The target was a DUF3297 family protein from Burkholderiales.

Target sequence: MTDTTQRPALPDRLSVHPGPHHVPAVFEHDIGIRFNGQERFDVEEYCVSEGWIKVPAGKTRDRKGRPLLIQLKGQVEAFYK

Starting nanobody, numbered sequentially along the chain: QVQLVESGGGLVQAGGSLRLSCVVSGSTSSYDIMGWYRQAPGKQRELVAAITPFGGEEYVDSVKGRFTISKDNAKKTVYLQMNSLKPEDTADYFCNLGNRRDPGANVWGQGTQVTVSS

Modelled complex:
Amino acid sequence: MTDTTQRPALPDRLSVHPGPHHVPAVFEHDIGIRFNGQERFDVEEYCVSEGWIKVPAGKTRDRKGRPLLIQLKGQVEAFYK
Amino acid sequence: QVQLVESGGGLVQAGGSLRLSCVVSGSTSSYDIMGWYRQAPGKQRELVAAITPFGGEEYVDSVKGRFTISKDNAKKTVYLQMNSLKPEDTADYFCNLGNRRDPGANVWGQGTQVTVSS
């Protein structure tokens, strides 16, 4: 019996922002992120193997005027909805 | 080029409902927020609702509990379900793609008119 997955596997690391960790094909589907067992909706990047997510620090901006991201360490699960 | 086409506007009586749709053509990979704005005559365009790629939702206070934003990435479509409509919801409604890391990077649709009569 051959089990075929119709959606690409979610990568270990994924960013919503353009760059080396952005994978357009997975964003053709709706994705959820769970952090320490609880779904979060403010995630901008995750890494499952390293155990972190990056989220906005409210409206705080860095020295170049970009929204500041903070890294939270914990257990990460990504899943298709 | 990315294009946004809104639909679903119209005339409805107070208390009624409408569902707006926004179909996106082209790649959305350069944008990290999608939303609905509205503009009534003589007023500035205001945010109504926004949704992030991982499903975060934001609403202006005046529509909380009445409007729901959603998306279907497979259909490249963003929706606004508008319930319990009021005359003050009368406006031209615009779909938007934005980038929170580049505030000047925006794509707008042409708008769809919603008119709520008493």

All structures and all effects on binding described here came from computation, not experiment.

The first mutant carried G55Y in the binder's CDR2, where Gly55 only grazed target Phe41. It ranked worse than the starting design, which remained the parent sequence. No reliable binding pose emerged, so the cause was uncertain, but the loop may have needed glycine's small size or backbone freedom.

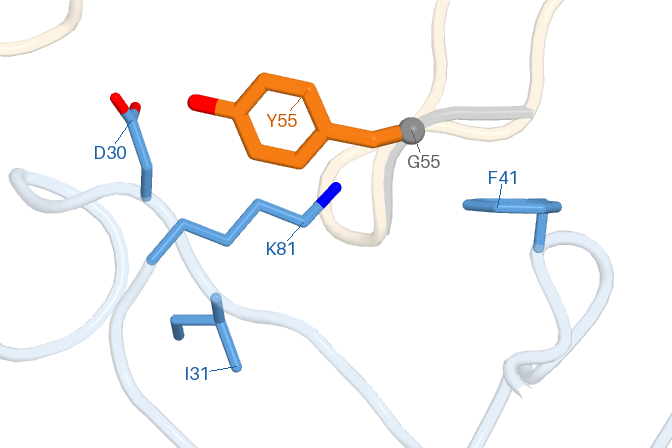
G55Y, with the old residue in gray, the new side chain in orange, and target Asp30, Ile31, Phe41 and Lys81 in blue. Only one of the repeated predictions is pictured each time, with dashes for its possible hydrogen bonds; the text counts only contacts that most of the models share.

Y31W replaced Tyr31 of CDR1, which had no consistent contact with the target. The mutation was predicted to be neutral and was not kept. Trp31 just brushed target Val16, so the larger ring apparently found little more to do. Elsewhere, binder Ser30 met target His22, binder Arg101 formed a salt bridge with target Glu44, and contacts around target Asp30 were rearranged, with no net gain.

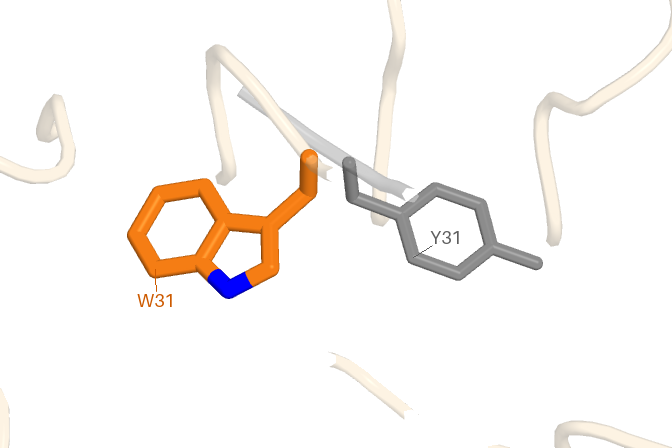
Y31W, with no target residue near enough to be drawn.

S29A removed the hydroxyl from Ser29 in CDR1, which rested against target Pro24. This mutant ranked better and became the parent sequence. Ala29 lay against the same proline, so no new contact explained the gain. A small nonpolar side chain probably suited the proline's hydrocarbon ring better than a hydroxyl that prefers water.

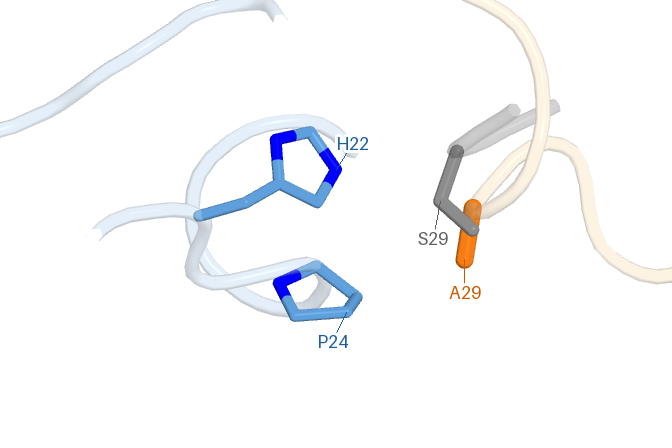
S29A beside target His22 and Pro24.

F54I and R100K were made together. Phe54 of CDR2 sat among target Leu14, Val16, Phe27, Ile31, Ile33, Val43 and Tyr46, while Arg100 of CDR3 formed a salt bridge with target Glu44 and leaned on target Pro67. The mutant was expected to be a far weaker binder and was dropped. It could not be placed on the target with confidence. Isoleucine may have underfilled the hydrophobic pocket, and lysine, though still positive, lacks arginine's flat, hydrogen-bonding guanidinium group. The two effects could not be separated.

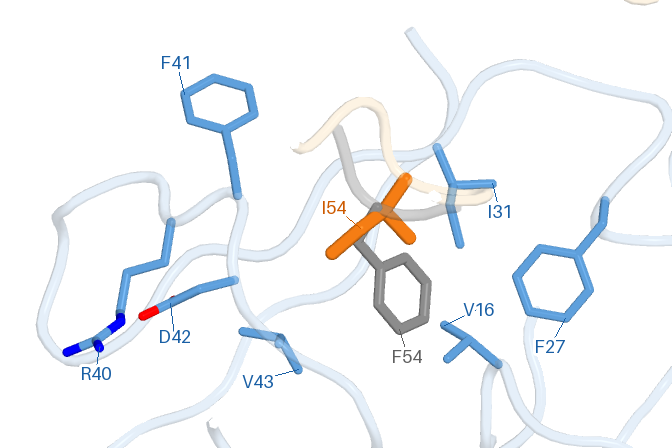
F54I among target Val16, Phe27, Ile31, Arg40, Phe41, Asp42 and Val43.

The next mutant combined Y31W with R100N. In the parent sequence, Tyr31 lightly touched target Val16 and Pro18, and Arg100 engaged target Glu44 and Pro67. The pair was predicted to be strongly deleterious. Trp31 skimmed Val16, and Asn100 kept the Pro67 contact but lost the salt bridge. Among other shifts, binder Arg101 paired with Glu44 instead, and binder Gly56 lost its backbone hydrogen bond to target Phe41. Since Y31W alone had been neutral in the starting design, losing Arg100 was the likelier cause.

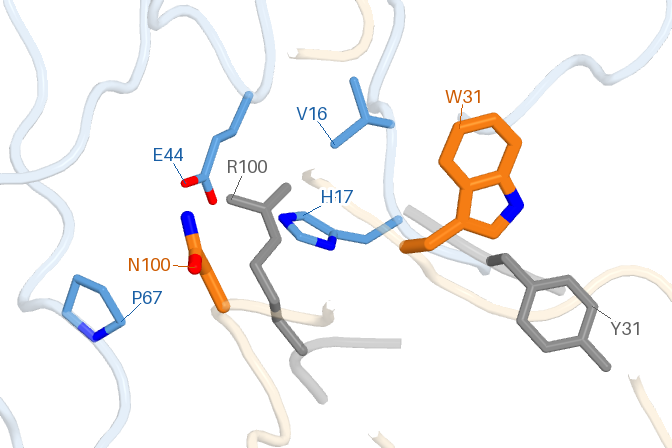
R100N and Y31W with target Val16, His17, Glu44 and Pro67.

Y31N put a small polar side chain in place of binder Tyr31, with its faint contacts to target Val16 and Pro18. It ranked far worse than the parent sequence, and the modelled complex was too uncertain to read. Such marginal contacts did not explain so large a loss. Given that tryptophan had been tolerated, an aromatic ring here may have supported the shape of the binder's own loops.

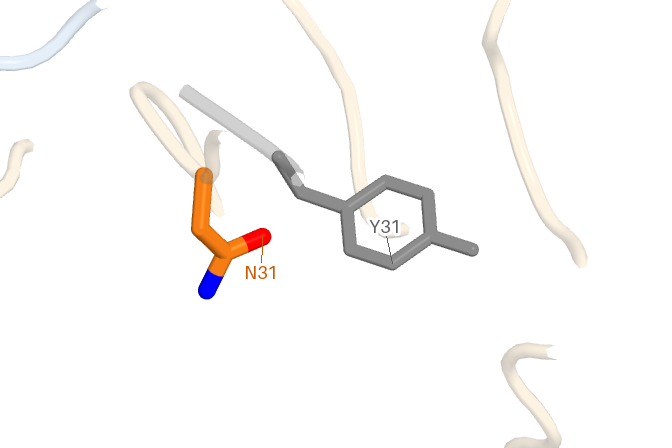
Y31N, with no target residue within drawing distance.

R100H changed only binder Arg100, the partner of target Glu44 and Pro67. The mutation was predicted to destabilize the complex severely, and no dependable pose was found. Histidine is shorter than arginine and mostly uncharged at neutral pH, so it probably could not sustain the salt bridge. Together with the lysine and asparagine mutants, this suggested a need for arginine's charge and perhaps its reach and shape too.

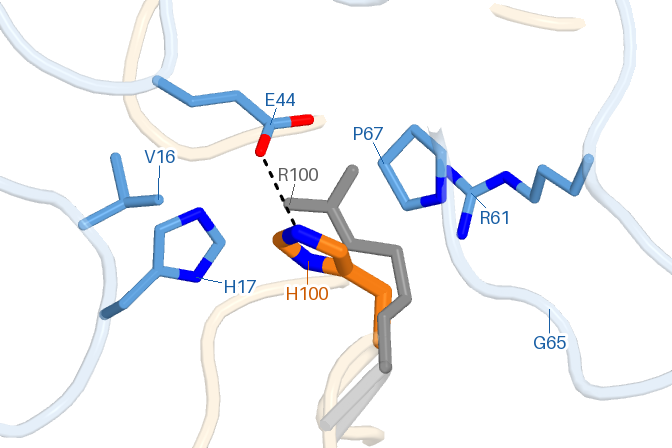
R100H with target Val16, His17, Glu44, Arg61, Gly65 and Pro67.

In CDR1, D32V replaced an aspartate that lay against target Val16 and His17 and hydrogen-bonded to the histidine. It was predicted to be harmful. Val32 had no such bond and scarcely reached Val16. Although binder Asn73 and Arg101 gained polar contacts, binder Phe54 lost touch with target Leu14 and Tyr46, and the backbone bond from binder Gly56 to target Phe41 disappeared. The bond to His17 may therefore have helped seat the wider interface.

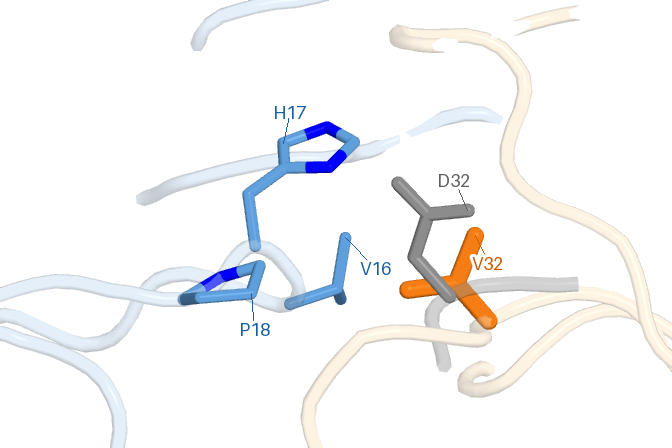
D32V next to target Val16, His17 and Pro18.

E58Y exchanged Glu58 of CDR2, which formed a salt bridge with target Lys59, for tyrosine. The result was expected to be a weaker binder than the parent sequence. Tyr58 made no lasting contact with the target, so the mutation seemed to give up a charge pair and get nothing in return.

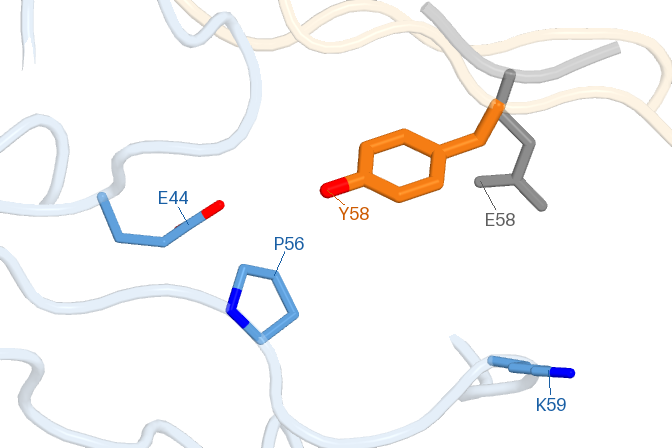
E58Y with target Glu44, Pro56 and Lys59.

Y31I and G56V came as a pair. Binder Tyr31 lay at the fringe of target Val16 and Pro18, and Gly56 in CDR2 shared a backbone-to-backbone hydrogen bond with target Phe41. This mutant ranked far worse and gave no trustworthy pose. Loss of the aromatic ring would fit the Y31N result, though a beta-branched valine might also have strained the backbone at position 56. Neither mutation could be blamed alone.

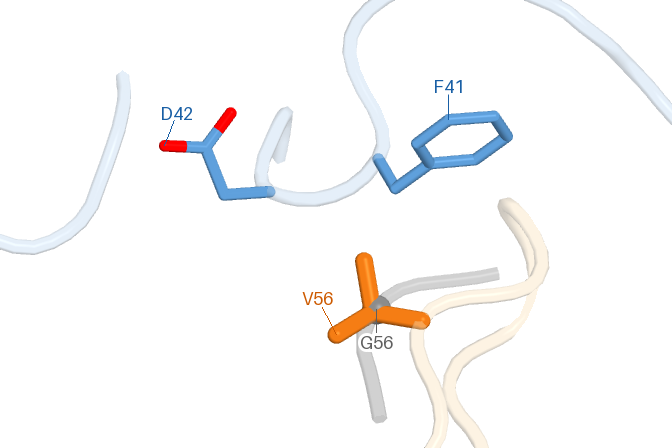
G56V beside target Phe41 and Asp42.

Another pair was G56W and R101Y. Binder Gly56 held its backbone bond to target Phe41, while Arg101 of CDR3 pressed on target His17 and Arg66, bringing two positive charges close together. The combination was predicted to stabilize the complex, and both mutations joined S29A in the parent sequence. Trp56 kept the backbone bond and added packing against target Phe41 and Asp42. Tyr101 retained both of arginine's neighbours, reached target Pro67 and hydrogen-bonded to its backbone. Relief of charge repulsion and added packing were both plausible reasons, but their shares were unknown.

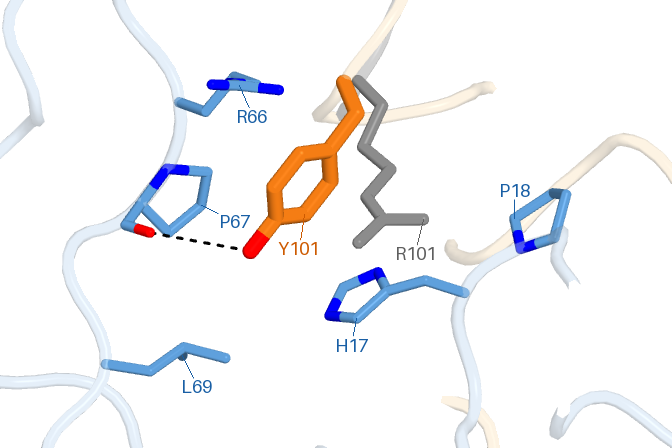
R101Y among target His17, Pro18, Arg66, Pro67 and Leu69.

N106E introduced a negative charge at Asn106, a CDR3 residue with no persistent target contact. It was predicted to be beneficial and was carried into the parent sequence. Glu106 made no persistent contact either, so the interface did not explain the gain. An effect on loop shape or longer-range electrostatics was possible.

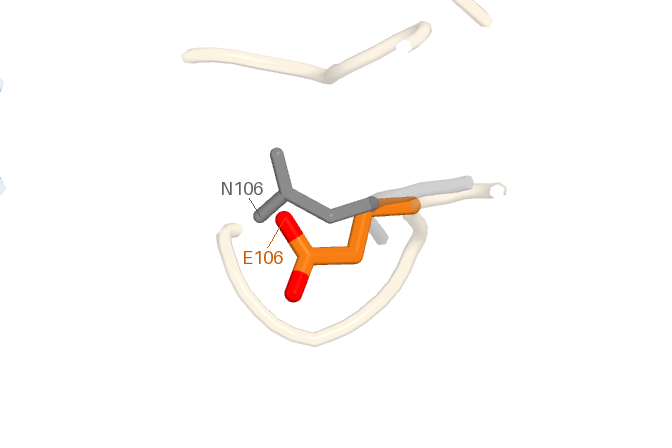
N106E, with no target residue close enough to appear.

D32M placed methionine at binder Asp32, which touched target Val16 and His17 and hydrogen-bonded to the latter. The mutant ranked far worse. Met32 still lay against both residues, but the hydrogen bond was gone, and binder Asn73 lost its packing on target Glu28. As with valine, a nonpolar side chain appeared to be a poor substitute for a polar partner to the histidine.

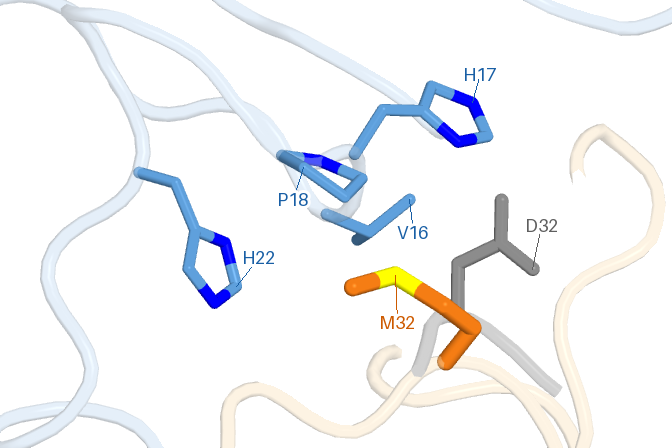
D32M with target Val16, His17, Pro18 and His22.

P53G and W56G put two glycines into CDR2. Pro53 had rested on target Val16 and Phe27, and Trp56 on target Phe41 and Asp42. Together they were predicted to be harmless, ranking about level with the parent sequence, which was retained. Gly53 made only glancing contact with proline's former partners, and Gly56 kept just the backbone bond to Phe41. Binder Ala29 lost a backbone hydrogen bond that it had by then formed with target His22. New packing of binder Asp32 on target Pro18 and binder Phe54 on target Glu44 may have offset these losses.

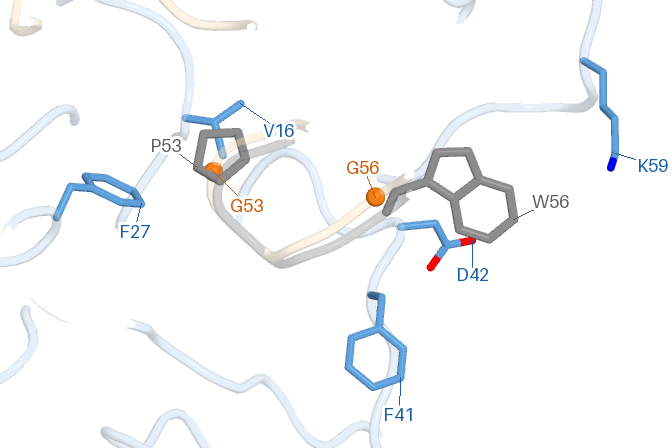
W56G and P53G with target Val16, Phe27, Phe41, Asp42 and Lys59.

P53G was then combined with A29S. Binder Ala29 contacted target Pro24 and His22, and binder Pro53 covered target Val16 and Phe27. This mutant was expected to be a weaker binder. Ser29 stayed against Pro24 without the backbone bond to His22, Gly53 hardly reached its two neighbours, and binder Asn73 traded packing on target Asp30 for a hydrogen bond. The loss fitted the earlier preference for alanine, although either mutation could have contributed.

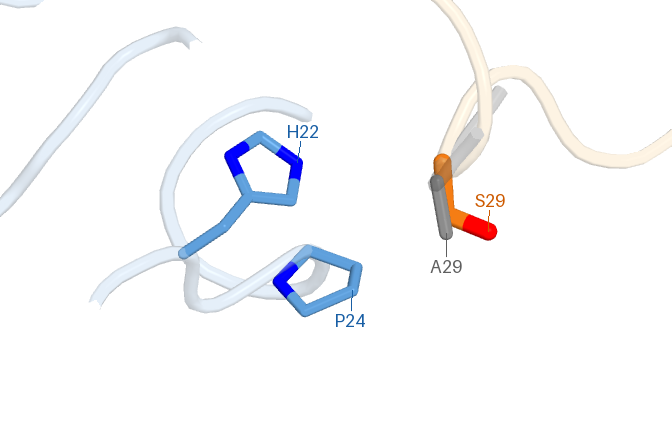
A29S beside target His22 and Pro24.

P53G was also made alone, taking the binder's proline ring away from target Val16 and Phe27. It was predicted to be highly deleterious. Gly53 again made only slight contact, and backbone hydrogen bonds from binder Ala29 to target His22 and from binder Asn73 to target Asp30 were lost. Proline probably supplied both hydrophobic surface and rigidity next to binder Phe54. Its value seemed to depend on context, however, since both double mutants containing P53G fared better, a difference the contacts did not fully explain.

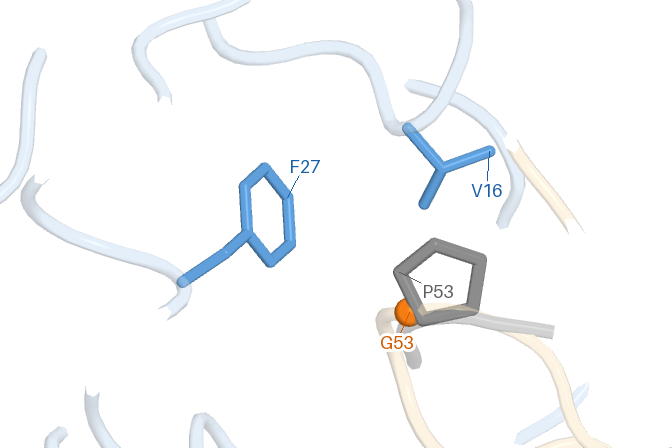
P53G with target Val16 and Phe27.

A29F enlarged binder Ala29, which sat on target Pro24 and bonded through its backbone to target His22. The mutant ranked worse and was not kept. Phe29 preserved both interactions, so the contacts offered no clear cause. The ring gained no new partner and may simply have been too bulky for this spot.

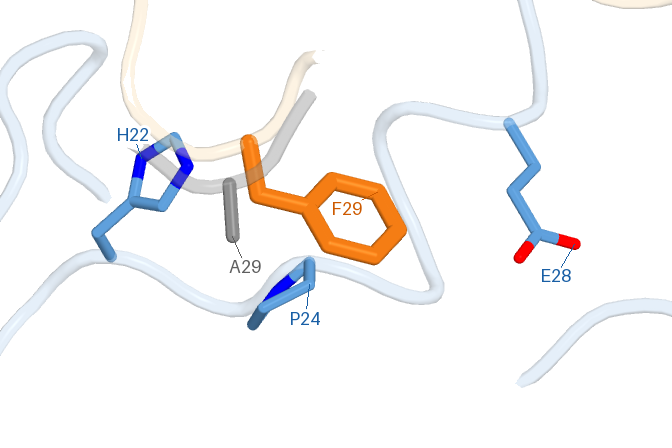
A29F with target His22, Pro24 and Glu28.

The best design overall carried S29A, G56W, R101Y and N106E. It ranked far better than the starting nanobody, and its interface was predicted with confidence.

Final sequence: QVQLVESGGGLVQAGGSLRLSCVVSGSTASYDIMGWYRQAPGKQRELVAAITPFGWEEYVDSVKGRFTISKDNAKKTVYLQMNSLKPEDTADYFCNLGNRYDPGAEVWGQGTQVTVSS

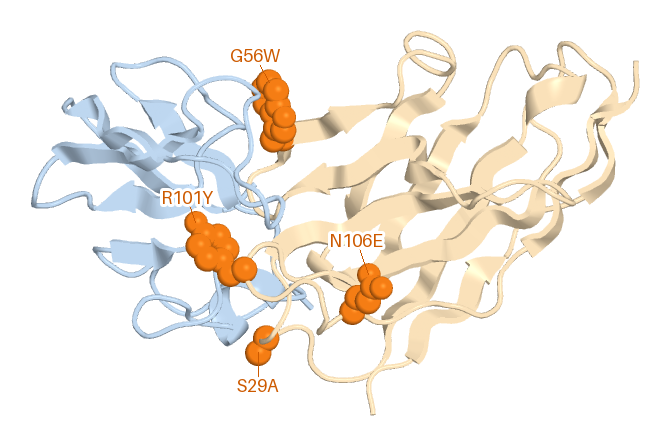
The whole final complex, with the target in pale blue, the binder in pale orange and the side chains that differ from the start as orange spheres.

Against this target, the predictions favored a hydrophobic centre in CDR2, with Phe54 in the pocket formed by target Leu14, Val16, Phe27, Ile31, Ile33, Val43 and Tyr46, flanked by a rigid Pro53 and a small Gly55. Binder position 56 bonded to the backbone of target Phe41 as either glycine or tryptophan, and the separate value of tryptophan was not established. Around this centre they favored matched polar partners: binder Asp32 for target His17, binder Arg100 for target Glu44, and Glu58, which had paired with target Lys59 in an earlier parent sequence. Framework residues Lys71, Asn73 and Ala74 held the target stretch from Phe27 to Asp30, though they were never varied.

Elsewhere on the binder, the predictions preferred a small nonpolar residue at 29 against target Pro24, an aromatic ring at 31 and, for unclear reasons, glutamate at 106. An uncharged Tyr101 beside target His17 and Arg66 was favored when introduced with Trp56. The changes they counted against were nonpolar replacements for Asp32, bulky rings at 29, 55 or 58, and glycine alone at 53. Every mutant that gave up Phe54, Arg100 or the ring at 31 was predicted to bind far more weakly, although Phe54 was only ever changed together with Arg100.